# A nanobody against aminoglycoside phosphotransferase

The starting design is a nanobody whose three CDR loops and framework rest on a largely helical piece of an aminoglycoside phosphotransferase from Streptomycetaceae.

Target sequence: MGLGDAAVDLIAAWYLLPAHARGVFRTALRADDAAWARGRGWALSTALGELRYYRDSNPAMVTIARHVIREVLTDDGSAP

Starting nanobody: QVQLVESGGGLVQPGGSLRLSCAASGFTFSNYLMSWVRQAPGEGFEWVSSIASSGRTYDGDSAKGRFTTSRDDAKNTLYLQMSNLQPEDTGVYYCATLLIRGGRVTSVSWGQGTQVTVSS

The predicted pose of the binder on its target:
Amino acid sequence: MGLGDAAVDLIAAWYLLPAHARGVFRTALRADDAAWARGRGWALSTALGELRYYRDSNPAMVTIARHVIREVLTDDGSAP
Amino acid sequence: QVQLVESGGGLVQPGGSLRLSCAASGFTFSNYLMSWVRQAPGEGFEWVSSIASSGRTYDGDSAKGRFTTSRDDAKNTLYLQMSNLQPEDTGVYYCATLLIRGGRVTSVSWGQGTQVTVSS
């Protein structure tokens, strides 16, 4: 099973994309409110785990994880 | 180690066409979503398009109707066919991906970019 299904792809919104692009990305992927909320939650949960996991071993990934956490927490999405 | 190398950029006149390539190595290319992102001079990054492992494409506003994203999994290569280029399409074009293993992102990778300049 590939990891490229729509739910997995959604975390790219917070890992790769700037905030202003997320709405267009969401619309293109046709993510409803529930799917978007799950993707946002998964991005946050994954980044928190990466912050702890990489703390002493991968500074680049720590920087990325902090960025994603900030992006998720400041995202003005209407979905919970 | 993940490597992404873009090529095919250049100088074109308005209305012209270019085909960008992104050669990928160091991971199982066929398993992952690939994205094109661009940055115009003095601007932030703008999402251009993505293509899922299934081959389904997702287009940002700048790509709709003008750009076609494709992938060749046998050659580990991502493509962006650009047509009807305009000066506002000028910028550095990057391919990007993130790898997930065991429920954890293990890599967020960008290429070094290829310059596209649209000038009359």

Numbering runs sequentially along each chain, with no antibody scheme. CDR3 lies across the target's helices from Val8 to Leu16 and from Glu50 to Ile64. Framework residue Trp47 covers target Leu17, Val24, Phe25 and Ala28, while CDR1 meets target Asp9 and CDR2 reaches target Leu29. All structures here are predicted, and every outcome is computed from them rather than measured.

Each mutant is made from the best design so far and compared with it. Edited residues always belong to the nanobody.

## CDR3 across the helices

R104I and V108L change Arg104, which lies against target Glu50, Tyr53 and Tyr54, and Val108, which meets target Ile64. Is this mutant predicted to retain less affinity than the start?

Yes, far less, and it has no reliable modelled pose. Isoleucine lacks arginine's reach and charge, which may matter beside a glutamate and aromatic rings, though the larger Leu108 could also be responsible.

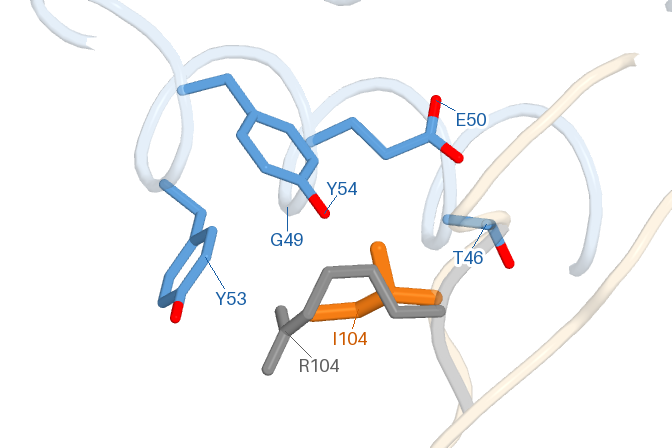
R104I near target Glu50, Tyr53 and Tyr54, with the old side chain gray, the new one orange and target residues blue. Here and below, any dashes link polar atoms that lie close in one sampled model; the text counts only contacts that most of the models share.

Asp59 grazes target Val24 and Ala28, and Ile100 rests on target Val8 and Ile11. Val105 sits against target Tyr15, Glu50 and Met61, its backbone hydrogen-bonded to Glu50 and Tyr54. Is predicted binding worse or better with D59F, I100M and V105L?

Much worse, with no dependable placement. Leucine may fit poorly in Val105's site, but the three edits cannot be separated.

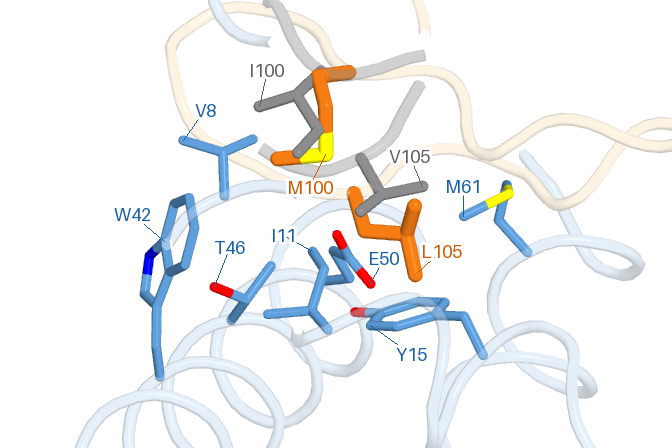
V105L and I100M, overlaid on the earlier pose, near target Val8, Ile11, Tyr15 and Met61.

## CDR2 and the neighbouring CDR3

A52P replaces an alanine that brushes target Asp9, and S53K a serine with no lasting contact. Which is predicted to bind more tightly, this mutant or the start?

The mutant, which becomes the best design so far. Neither new residue adds a contact, but the nanobody's Arg56 gains a hydrogen bond to the backbone of target Ala28. Proline may steady CDR2, or lysine may suit the nearby acidic surface.

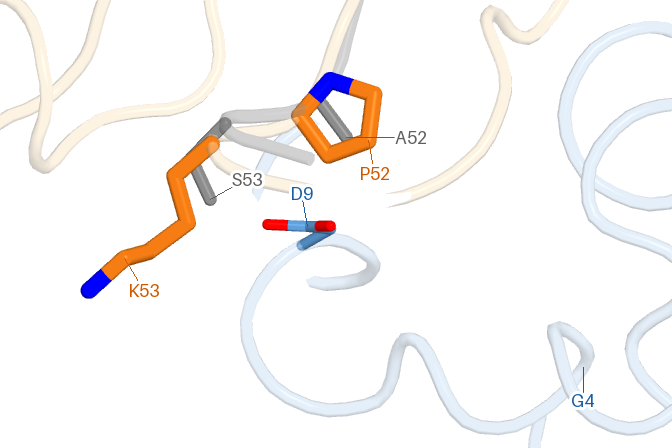
A52P and S53K near target Gly4 and Asp9.

R56S removes that bonding arginine, which also lies near the like-charged target Arg30. L98I reshapes a leucine nestled against target Ile11, Ala12, Tyr15 and Leu16. Do they make the modelled binder stick better?

No, it stays roughly where it was, and the edits are not kept. Ile98 holds the same partners, while Ser56 has no steady contact. Relief from charge repulsion may offset the lost hydrogen bond.

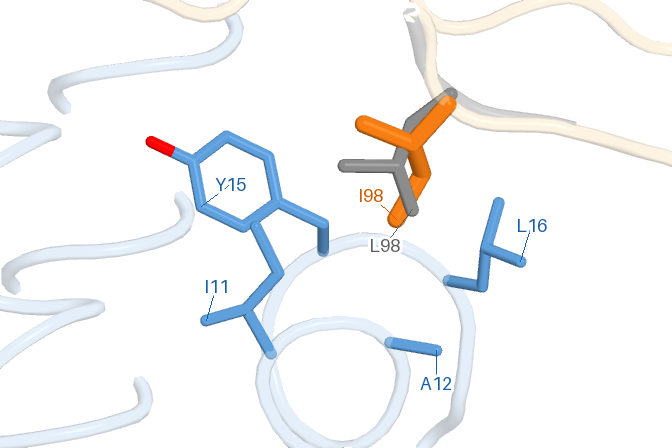
L98I among target Ile11, Ala12, Tyr15 and Leu16.

P52W puts a large ring where proline skims target Asp9, and V105I enlarges the valine against target Tyr15, Glu50 and Met61. Is the predicted effect beneficial, detrimental or neutral?

Strongly detrimental, and no convincing pose emerges. Both edits add bulk, so crowding at either site is plausible.

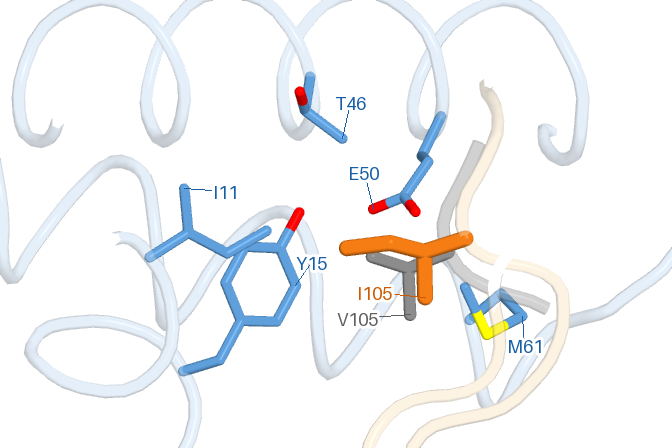
V105I near target Tyr15, Glu50 and Met61.

I100K replaces the isoleucine on target Val8 and Ile11, and G103Y a glycine just touching target Thr46. Is this mutant expected to retain less affinity than the best design so far?

Yes, much less, and its placement is uncertain. Lysine brings charge to a greasy patch, while tyrosine may restrict a bend that glycine allows.

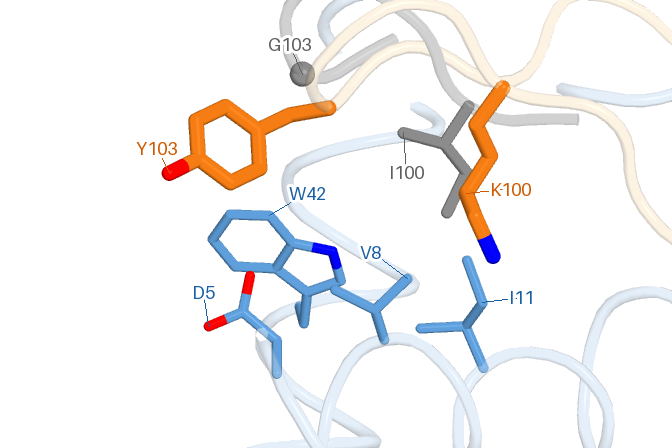
I100K and G103Y near target Asp5, Val8, Ile11 and Trp42.

R56K, Y58F and R104K are conservative swaps. Arg56 bonds to target Ala28, Tyr58 leans on target Leu29, and Arg104 lies along target Glu50, Tyr53 and Tyr54. Is predicted binding worse or better?

Far worse, without a trustworthy pose. The charges and the ring survive, which suggests that an arginine's flat guanidinium group or the tyrosine's hydroxyl matters.

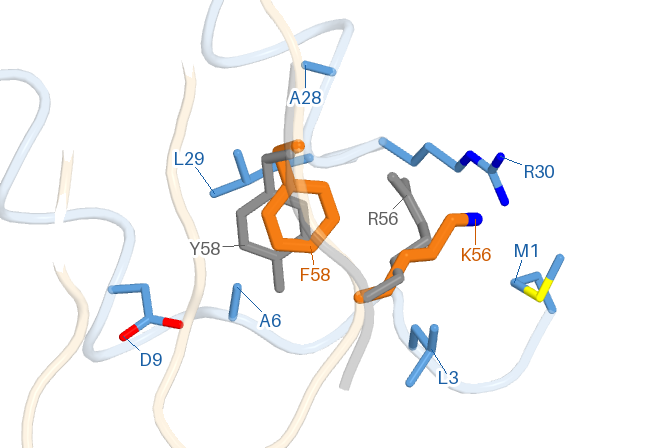
Y58F and R56K, overlaid on the earlier pose, near target Asp9, Ala28, Leu29 and Arg30.

D59W enlarges an aspartate at the edge of target Ala28, and I100L moves the branch of the side chain on target Val8 and Ile11. Which is predicted to bind more tightly, the mutant or the best design so far?

The best design so far. Trp59 still only grazes Ala28, Leu100 trades Ile11 for target Leu3, and Arg56 loses its hydrogen bond. The extra bulk appears to buy no packing.

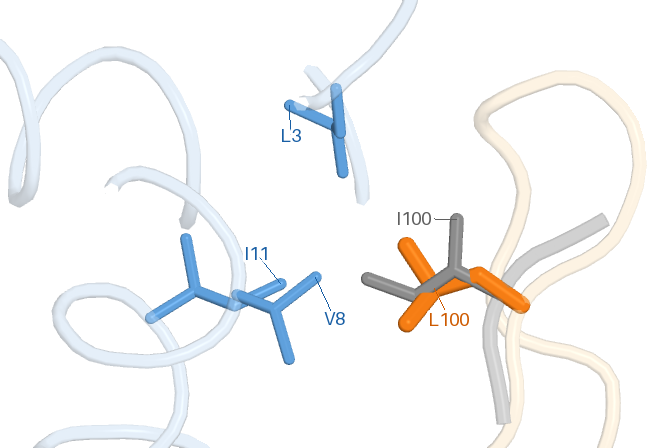
I100L near target Leu3, Val8 and Ile11.

## Around the target's Asp9, Leu16 and Ala28

L33H changes the CDR1 leucine resting on target Asp9, and R56Y the arginine bonded to target Ala28. Do they make the modelled binder stick better?

No, it fares far worse and finds no reliable pose. Since serine was tolerated at 56 in an earlier pair, ring shape at either position is a likelier cause than losing arginine.

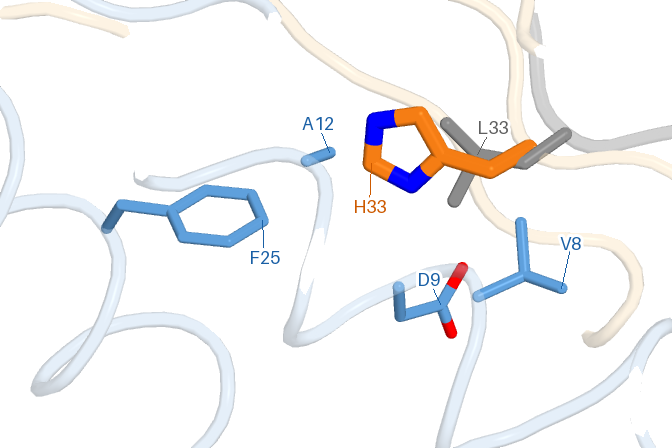
L33H near target Val8, Asp9, Ala12 and Phe25.

S54Q lengthens a serine with no steady contact, and L98M replaces the leucine against target Ile11, Ala12, Tyr15 and Leu16. Is the predicted effect beneficial, detrimental or neutral?

Beneficial, and both edits are carried forward. Gln54 stays free, and Met98 keeps Ile11, Ala12 and Tyr15 but lets go of Leu16. Arg56 now lies against target Arg30, while Ile100 leaves Ile11. Flexible methionine may let the loops settle, but these contacts do not clearly explain the gain.

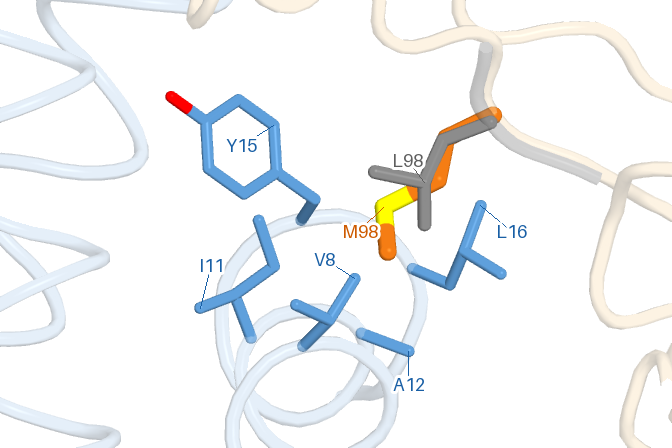
L98M among target Val8, Ile11, Ala12, Tyr15 and Leu16.

R56F replaces the arginine meeting target Ala28 and Arg30, and V105I again enlarges the valine against target Tyr15, Glu50 and Met61. Is this mutant predicted to retain less affinity?

Yes, far less. Phe56 makes no steady contact, while Ile105 keeps valine's partners and backbone bonds. The losses at 56 may contribute, but both mutants carrying Ile105 do badly, so subtle strain there is also possible.

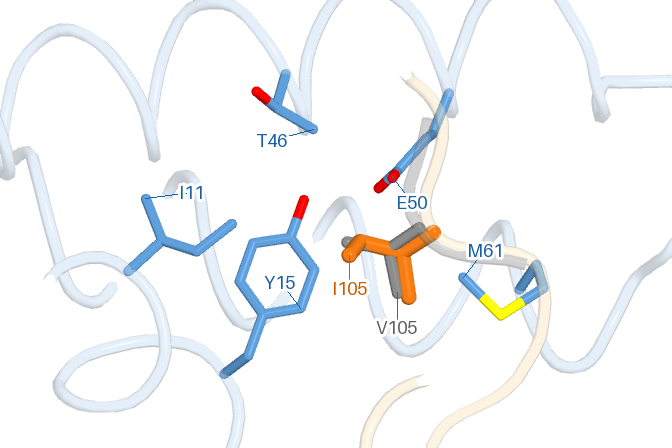
V105I near target Ile11, Tyr15, Thr46, Glu50 and Met61.

Pro52 skims target Asp9, Asp59 skims target Ala28, and Arg104 rests on target Glu50 and Tyr53. Is predicted binding worse or better with P52E, D59F and R104K?

Much worse, with no settled placement. Glu52 may repel Asp9, and lysine may be a poor substitute for arginine against a tyrosine ring.

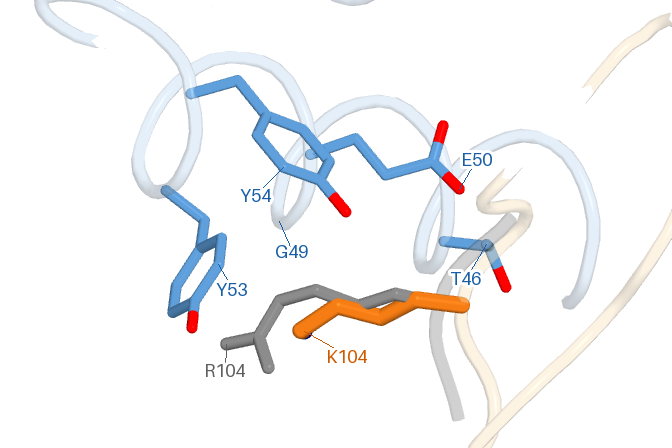
R104K near target Glu50, Tyr53 and Tyr54.

L33R puts a positive charge where leucine meets target Asp9, and S35I enlarges a serine that brushes target Leu16. Which is predicted to bind more tightly, the mutant or the best design so far?

The best design so far, by a wide margin. Arg33 forms a salt bridge with Asp9 and reaches target Asp5, and Ile35 presses against Leu16. However, Arg56 loses its hold on target Ala28 and Arg30, and Tyr58 loses a hydrogen bond it had been making to Asp9. The attractive new contacts seem to come at CDR2's expense.

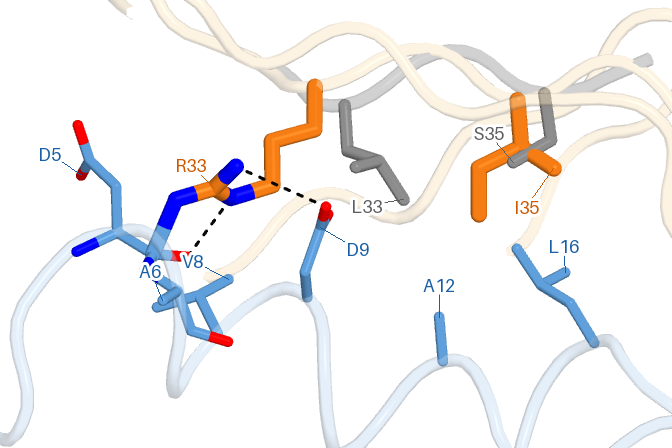
L33R and S35I near target Asp5, Asp9 and Leu16.

## The rim and centre of the interface

F29I and R101S alter residues with no lasting target contact, and D59I replaces the aspartate grazing target Ala28. Do they make the modelled binder stick better?

Yes, and all three are kept. None adds a contact itself, but the nanobody's Met98 and Trp110 now both meet target Leu16. The benefit is probably indirect, perhaps through loop shape, and cannot be assigned to one edit.

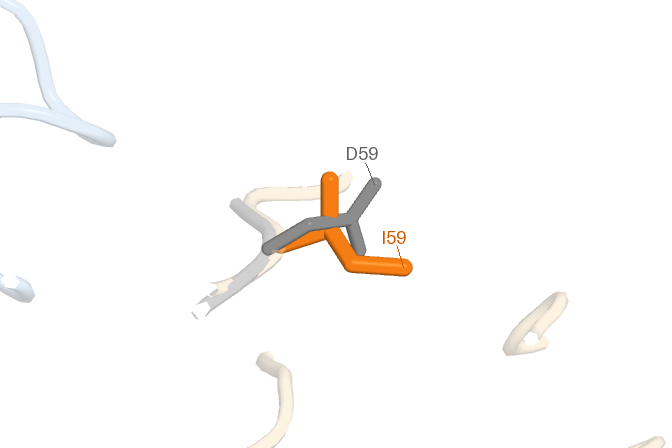
D59I, with no target residue close enough to be drawn.

S35G trims the serine beside target Leu16. Y58H replaces a tyrosine that hydrogen-bonds to target Asp9 and lies against it and target Leu29. Is the predicted effect beneficial, detrimental or neutral?

Strongly detrimental, leaving no dependable pose. Histidine may be too short to bridge those partners, and glycine may loosen the nanobody's strand.

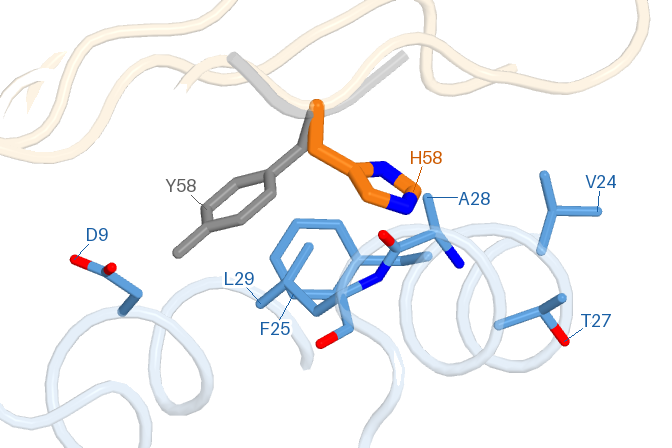
Y58H, overlaid on the earlier pose, near target Asp9, Ala28 and Leu29.

G103E adds an acid where glycine brushes target Met1 and Thr46, and V108A shrinks the valine on target Ile64. Is this mutant expected to retain less affinity?

Yes, it retains less. Glu103 only grazes Thr46, Ala108 still meets Ile64, and Met98 shifts from target Leu16 toward target Val8. Thinner hydrophobic packing or a less flexible loop could account for the drop.

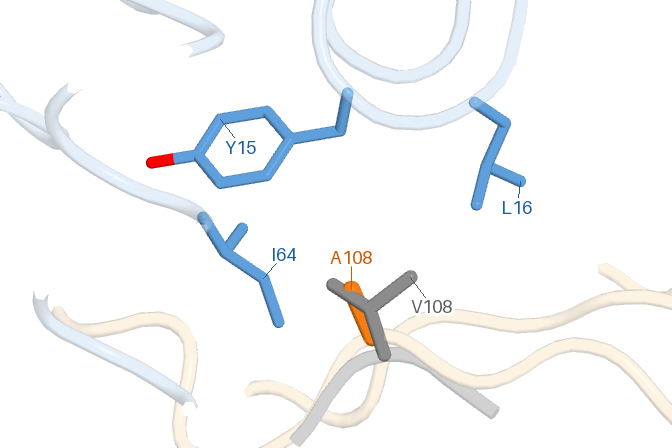
V108A near target Tyr15, Leu16 and Ile64.

A96M lengthens an alanine just touching target Leu16, and V105Y puts a ring in valine's place against target Tyr15, Glu50 and Met61. Is predicted binding worse or better?

Far worse, and the pose is unreliable. Either edit could overfill its site, and this fits the poor showing of the other mutants enlarged at 105.

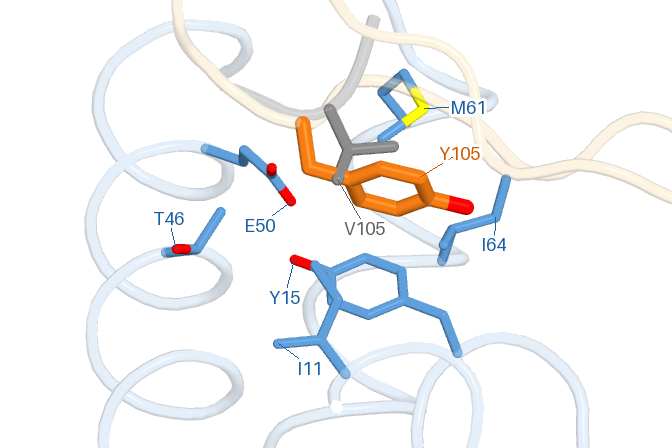
V105Y, overlaid on the earlier pose, near target Tyr15, Glu50, Met61 and Ile64.

L33Y replaces the leucine on target Asp9, and R104T shortens the arginine along target Glu50 and Tyr53. Which is predicted to bind more tightly, the mutant or the best design so far?

The best design so far, by a long way, and the mutant has no convincing placement. Tyrosine may crowd Asp9, while threonine lacks arginine's length and charge.

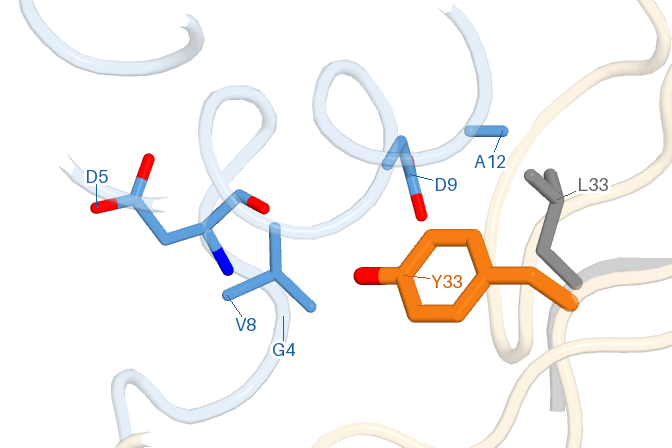
L33Y, overlaid on the earlier pose, near target Val8, Asp9 and Ala12.

S35E and S107Y change serines that lightly touch target Leu16 and Met61, respectively. Do they make the modelled binder stick better?

No, it fares much worse. Glu35 lies against Leu16, Met98 loses that contact, and Arg56 releases target Ala28 and Arg30. Tyr107 still only brushes Met61. A charge pushed against a hydrophobic patch is a likely cause.

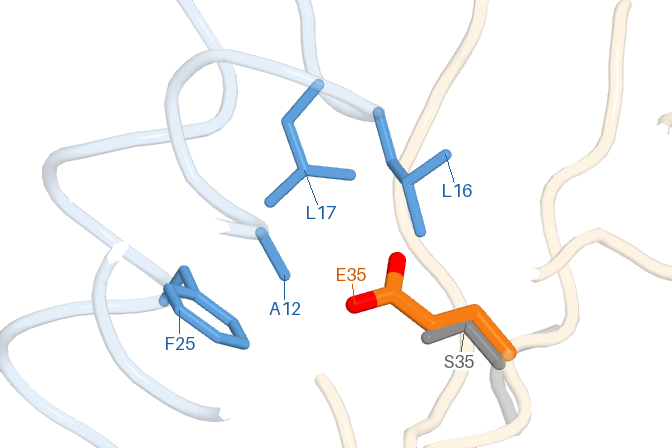
S35E near target Ala12, Leu16, Leu17 and Phe25.

## The whole interface

The best design overall carries F29I, A52P, S53K, S54Q, D59I, L98M and R101S. It has a confidently modelled interface and is predicted to bind far better than the start.

Final nanobody: QVQLVESGGGLVQPGGSLRLSCAASGFTISNYLMSWVRQAPGEGFEWVSSIPKQGRTYIGDSAKGRFTTSRDDAKNTLYLQMSNLQPEDTGVYYCATMLISGGRVTSVSWGQGTQVTVSS

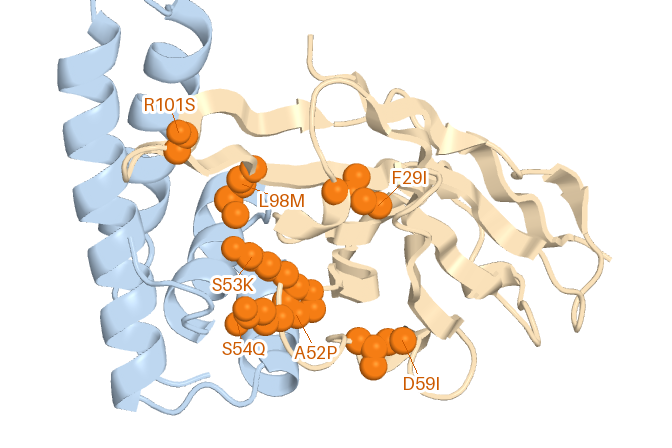
The final complex, with the target pale blue, the nanobody pale orange and side chains that differ from the start shown as orange spheres.

What does this target want from a binder? Every mutant combines edits, so preferences at single positions are inferences. The predictions favor a hydrophobic centre, with a flexible Met98 against target Ile11, Ala12, Tyr15 and Leu16, flanked by Ile100 on target Val8 and Trp110 on Leu16. The aromatic framework residues, never edited, extend it: Trp47 covers target Leu17, Val24, Phe25 and Ala28, and Phe45 meets target Pro18 and bonds through its backbone to target His20.

Further along CDR3, they favor a compact Val105 against target Tyr15 and Met61, with its backbone bonded to target Glu50 and Tyr54. Beside it, Arg104 offers a long, positive side chain to Glu50 and target Tyr53, and Val108 covers target Ile64. At target Asp9, they favor the aliphatic Leu33 and the hydrogen-bonding Tyr58. Arg56 bonds to target Ala28, though it appears more replaceable.

The gains come mostly with edits at or beyond the rim that leave these anchors in place. The predictions argue against enlarging Val105, replacing Arg104 or Tyr58, putting rings at 33 or 56, or adding bulk or charge at 35. Even a new salt bridge is not favored when existing contacts are lost along with it.